# Strand pairing and helix contacts on an MPN domain

The binder covered an exposed strand of its target, an MPN domain-containing protein, together with a neighboring, largely nonpolar patch. Strand 1 of this 87-residue minibinder paired with the target strand, while helix 2 lay across the patch. All structures and binding effects described here were computed, and none has been tested experimentally.

Target sequence: MFRGAILSGATGVCLSHNHPSGDPAPSTADIRVTHGLKEAARILDIDLVDHVIVGDVNADPLKVGYFSFHQQGLL

Starting binder: MKKLKKLLKKLEKKIEKSVKKAYKKEKKKTKKKDKKKVFKKVQRRKTLKEVKKFYKKNPELPITYAIIFKYDENLDVDNFTVKIKLV

Backbone model:
Amino acid sequence: MFRGAILSGATGVCLSHNHPSGDPAPSTADIRVTHGLKEAARILDIDLVDHVIVGDVNADPLKVGYFSFHQQGLL
Amino acid sequence: MKKLKKLLKKLEKKIEKSVKKAYKKEKKKTKKKDKKKVFKKVQRRKTLKEVKKFYKKNPELPITYAIIFKYDENLDVDNFTVKIKLV
């Protein structure tokens, strides 16, 4: 949940977190949060720069080690 | 908590410095109409790079944070700021 006070006066925002499992694939909750942040950013005229999930290359089935919503076309 | 705040303050500075440095280089080669597009591209690229480094150095903590950017319409690098808030 993002409060408007956190974004007040912002020109852009990036959300960042990690998965303890090391698998950076977004969960259903991660996708839902991203959609909500995108809508809030649109209403406030704030650029949603990215949402990045960091994991571990060794635990990632794709051997990439992170997931960028922007790079994957999901912004 | 004080150690995490120090780490996040360092991350703020690294992102801020990296974006400012890269944009100063790119704006010399950029038409006025394209400056904002180039700035956003640099901002995204450098932010991703620094975020990946941060978690690689601090893998043990499940940390969620928002990186808050402020800049003016003139893209004056002296007015570009980065603040990080725990979420």

Each step was compared with the parent, the best design up to that point.

## The paired strand

The first step combined I67V and F69N, and the variant was predicted to perform worse against the target than the parent. Both binder positions kept their backbone hydrogen bonds, and V67 still touched target C14. The small, polar N69, however, lost the phenyl ring's contacts with target G12, V13 and V49, a plausible cost.

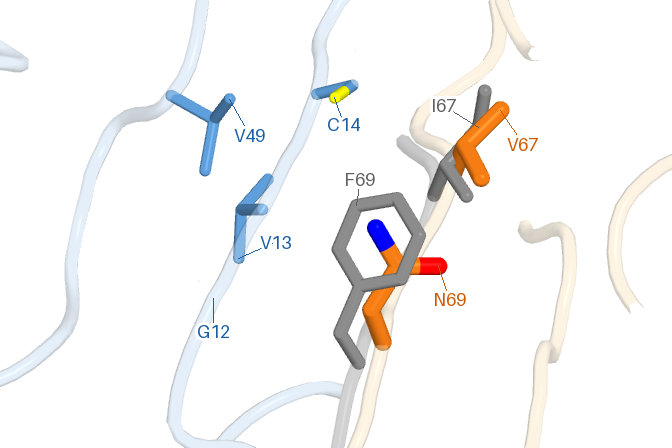
I67V and F69N near target G12, V13, C14 and V49, with old side chains gray, new ones orange and target residues blue. These views use one predicted model apiece and draw its polar contacts as dashes; the text counts only contacts that most of the models share.

With T64L and I67V, predicted binding suffered. Binder L64 still met target H17, and V67 still met C14, although binder Y65 lost its side-chain hydrogen bond to target S16. The shortened residue 67 was common to both steps, but its effect was never isolated.

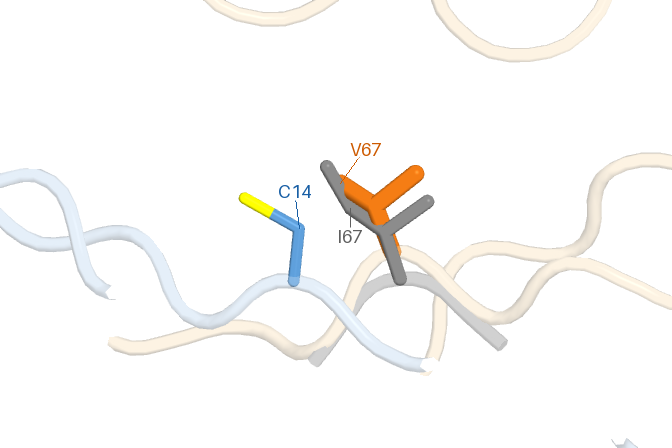
I67V beside target C14.

With Y65E and I67L in place, the binder appeared to underperform the parent in the model. The new residues kept their contacts with target S16 and C14, respectively, while binder I63 lost its backbone hydrogen bond to target N18. Glutamate and leucine favor strands less than the residues they replaced, which may have loosened the pairing.

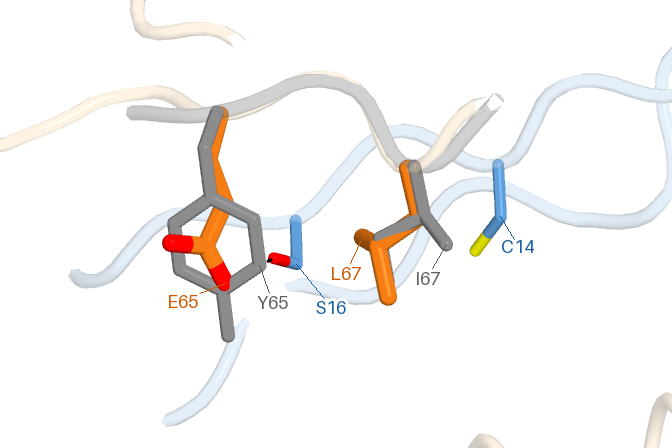
Y65E and I67L beside target S16 and C14.

## Where helix, loop and strand met the target

The pair K52I and P62I counted as a predicted gain and was carried forward. On helix 2, isoleucine replaced lysine against target Y66, offering the ring an uncharged, nonpolar partner. In the binder's loop, P62 had only grazed target N18, whereas I62 rested against target P20. Either could have helped, and the gain came despite binder Y65 losing its side-chain hydrogen bond to target S16.

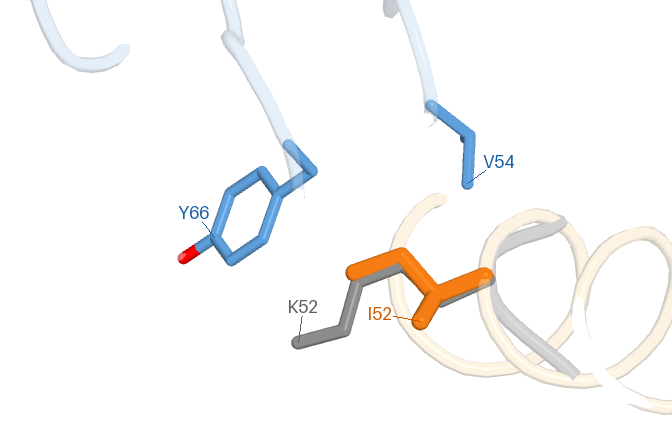
K52I near target V54 and Y66.

Variant Y65P behaved as a compromised binder in the prediction. Proline kept contact and a backbone hydrogen bond with target S16, but binder I63 lost its bond to target N18. With a constrained backbone and no amide hydrogen, proline probably distorted the strand.

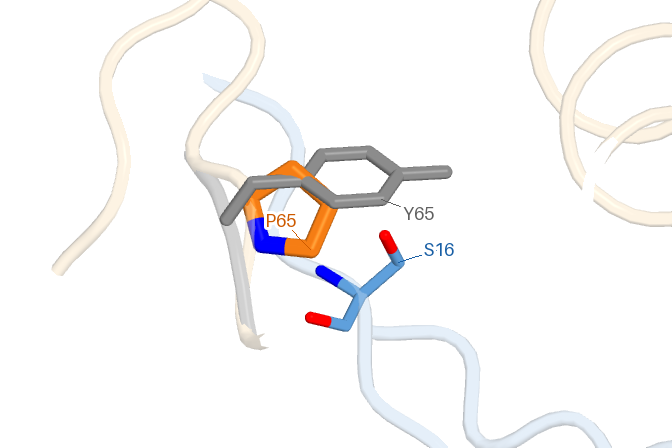
Y65P beside target S16.

The binder bearing L48W was predicted to hold the target far less well than the parent. On helix 2, leucine had nestled against target V52 and Y66. Tryptophan left both, hydrogen-bonding to target D50 and touching S68 and Q71 instead. The indole was presumably too large for the leucine's site, and its polar contacts were poor compensation.

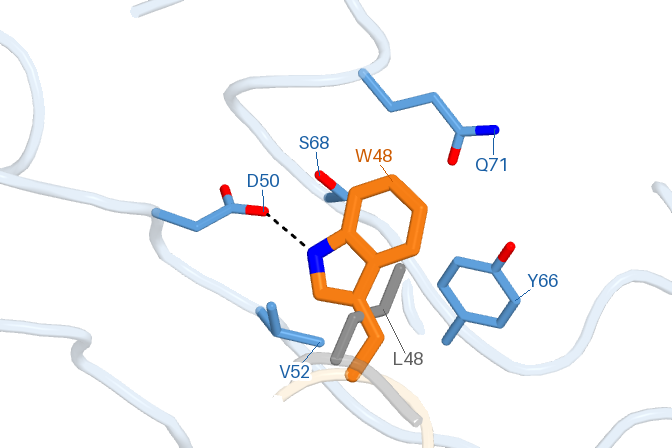
L48W among target D50, V52, Y66, S68 and Q71.

## Side chains along strand 1

Against the target, the Y65F variant was predicted to outperform the parent, and it was kept. Backbone pairing and side-chain contact with target S16 were unchanged, so the contacts did not explain the gain. The tyrosine no longer had a side-chain hydrogen bond to the target, and removing its hydroxyl may have lowered the cost of burying the ring.

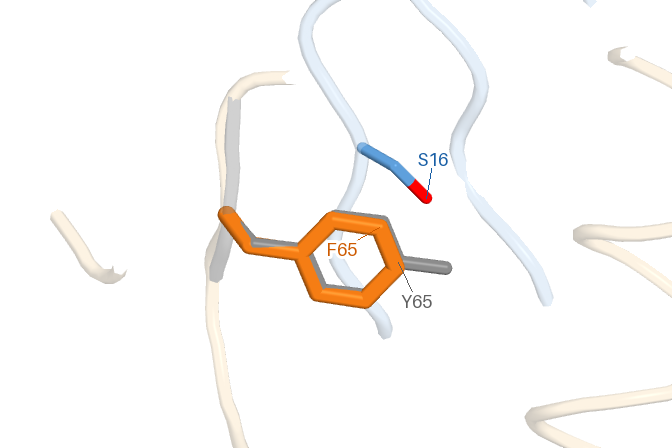
Y65F beside target S16.

With A66L and Y71H, computed binding improved, and both substitutions joined the parent. Binder A66 had scarcely reached target V13, C14 and L15, whereas leucine extended to F2 and L15, apparently filling nonpolar space. Just past the strand, binder H71 retained the contacts with target T11 and added a side-chain hydrogen bond to it. Binder I68 also moved from target A10 to L7. The two contributions could not be separated.

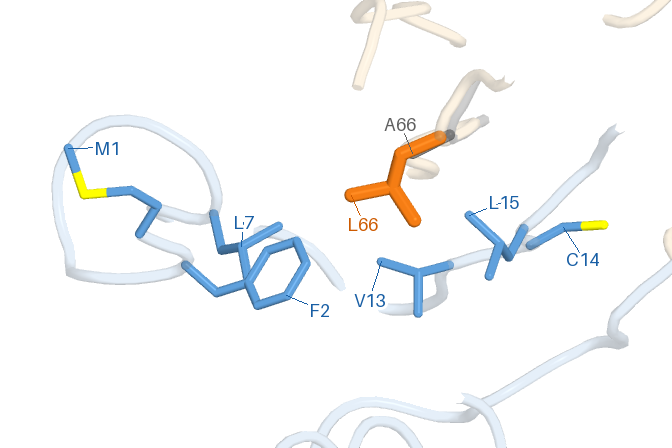
A66L among target M1, F2, L7, V13, C14 and L15.

## The helix face and the strand beside it

With V51H and Y55T in place, the modeled binder fell far short of the parent. Binder V51 had only brushed the target, while H51 hydrogen-bonded to target S16 and touched H17 and V54. Binder Y55 had spanned target S16, H17, N18 and V54, bonding to the backbone of S16 and H17, but threonine reached only N18. The pose shifted, and binder R44 lost target V49 and H70. Crowding at 51, loss of the ring at 55, or both may have unseated the helix.

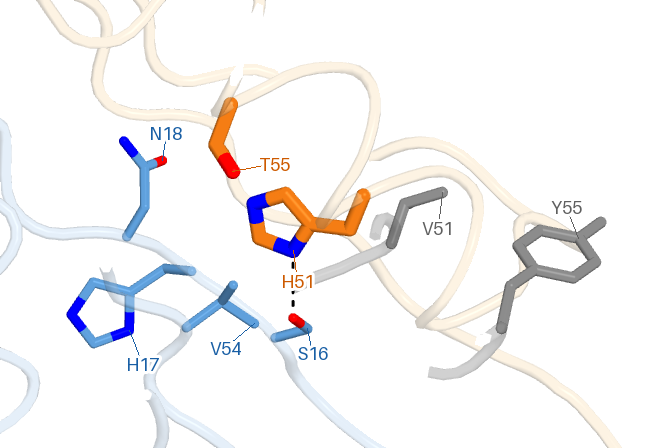
V51H and Y55T near target S16, H17, N18 and V54, with the old binder laid onto the new pose.

The pair V51F and L66D amounted to a large predicted loss. Binder F51 pressed against target C14, S16 and V52, while binder Y55 lost its bond to the S16 backbone. Binder D66 gave up target F2 and L15 and touched only M1. A carboxylate near those nonpolar residues was probably costly, although the bulk at 51 may also have mattered.

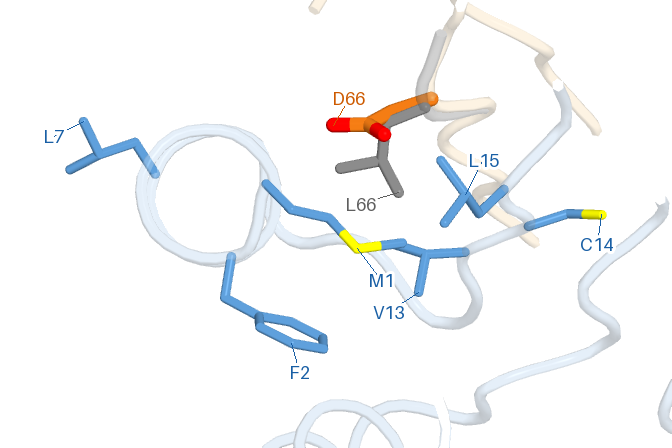
L66D among target M1, F2, L7, V13, C14 and L15.

Variant R44L behaved in the model as a binder roughly equivalent to the parent and was not adopted. Leucine lost the arginine's hydrogen bond to target H70 but still touched V49 and H70 and added D50. Covering this surface seemingly mattered more than the charge or the bond.

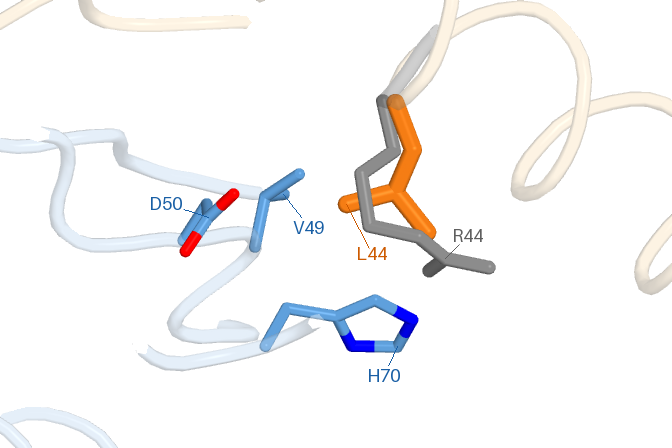
R44L near target V49, D50 and H70.

The binder bearing T64Y and I68W was expected to adhere far more weakly than the parent. Binder Y64 remained against target H17, but W68 traded target L7 for G4 and A5, and binder L66 lost target F2. The larger side chains may have disrupted the fit along this face of the strand.

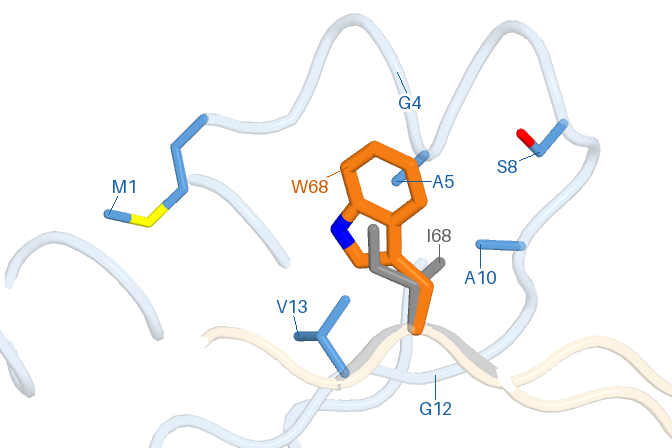
I68W near target M1, G4, A5, S8, A10, G12 and V13.

## Nonpolar sites and the connecting loop

Against the target, the L48I and L61V variant was predicted to perform on par with the parent, which was retained. Unlike tryptophan, binder I48 preserved the contacts with target V52 and Y66, consistent with a site suited to a medium aliphatic group. Binder V61 kept the hydrogen bond to target N18, which came from its backbone and required no particular side chain.

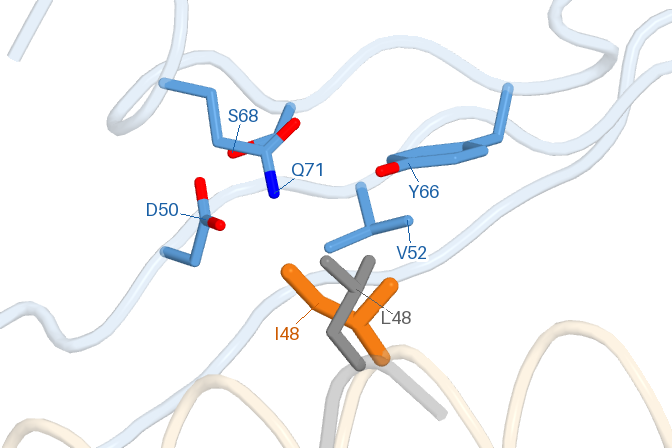
L48I among target D50, V52, Y66, S68 and Q71.

With F69W, predicted binding declined. Tryptophan kept the backbone bonds to target T11 and G12 and the contacts with G12, V13, C14 and V49, while binder L66 lost target F2. The local contacts offered no clear explanation, though the larger ring may have nudged the strand.

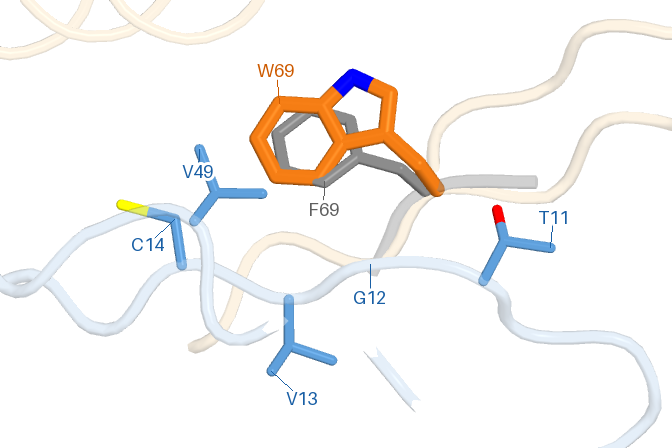
F69W among target T11, G12, V13, C14 and V49.

With I62H in place, the binder appeared to match the parent in the model, and isoleucine stayed. Histidine still lay against target P20 and added a hydrogen bond to N18, but binder I63 lost its own bond to that residue. The exchanges may have canceled.

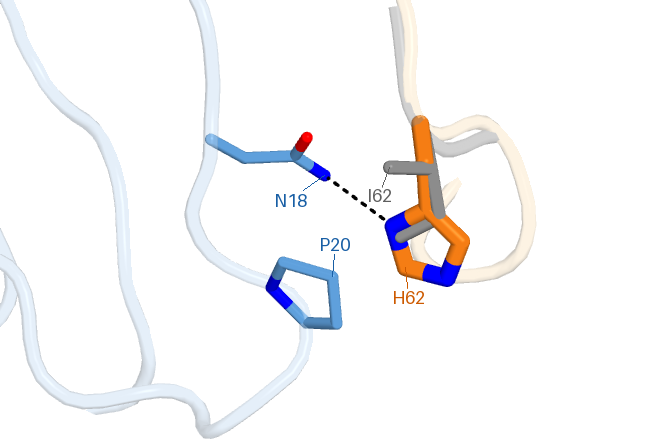
I62H beside target N18 and P20.

The pair V51Y and T64Q registered as a large predicted setback. Binder Q64 still touched target H17, and Y51 met target S16 and V54. Binder Y55, however, lost its bond to the S16 backbone and its contact with H17, and binder T47 lost target C14. As in the other variants enlarged at 51, a ring there may have crowded the helix, though it was never tested alone.

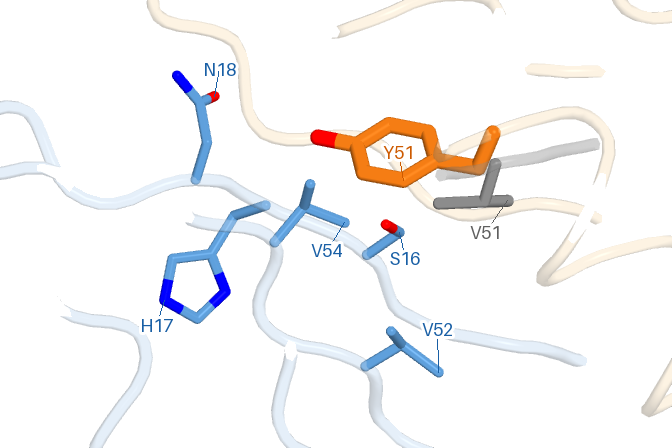
V51Y near target S16, H17, N18, V52 and V54.

## The interface as a whole

The best design carried K52I, P62I, Y65F, A66L and Y71H. It was predicted to bind far better than the starting design, with a confidently modeled interface.

Final binder: MKKLKKLLKKLEKKIEKSVKKAYKKEKKKTKKKDKKKVFKKVQRRKTLKEVIKFYKKNPELIITFLIIFKHDENLDVDNFTVKIKLV

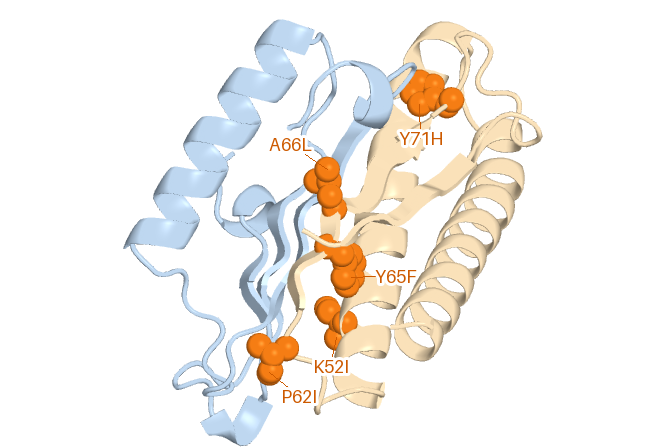
The whole final complex, with the target pale blue, the binder pale orange and side chains that differ from the start as orange spheres.

The predictions favored an intact strand, with binder residues 65, 67 and 69 pairing with target S16, C14 and T11/G12. Phenylalanine suited 65 and 69, and no variant replacing I67 improved. On the strand's other face, the favored design set L66 and I68 against target F2, L15 and L7. Beyond its ends, I62 covered target P20 and H71 bonded to target T11.

On the helix, the models favored medium aliphatic residues at 48 and 52 against the target's V52 and Y66 patch, a small residue at 51, and Y55 reaching target S16 through N18. Binder positions 44, 61 and 62 tolerated the alternatives tried in the later steps.

The predictions argued against proline at binder position 65 and tryptophan at 48 or 69. Less certainly, because the substitutions came in pairs, they disfavored rings at 51, tryptophan at 68, acids at 65 or 66, and small polar replacements for Y55 or F69. New hydrogen bonds did not appear to compensate for a disrupted nonpolar fit.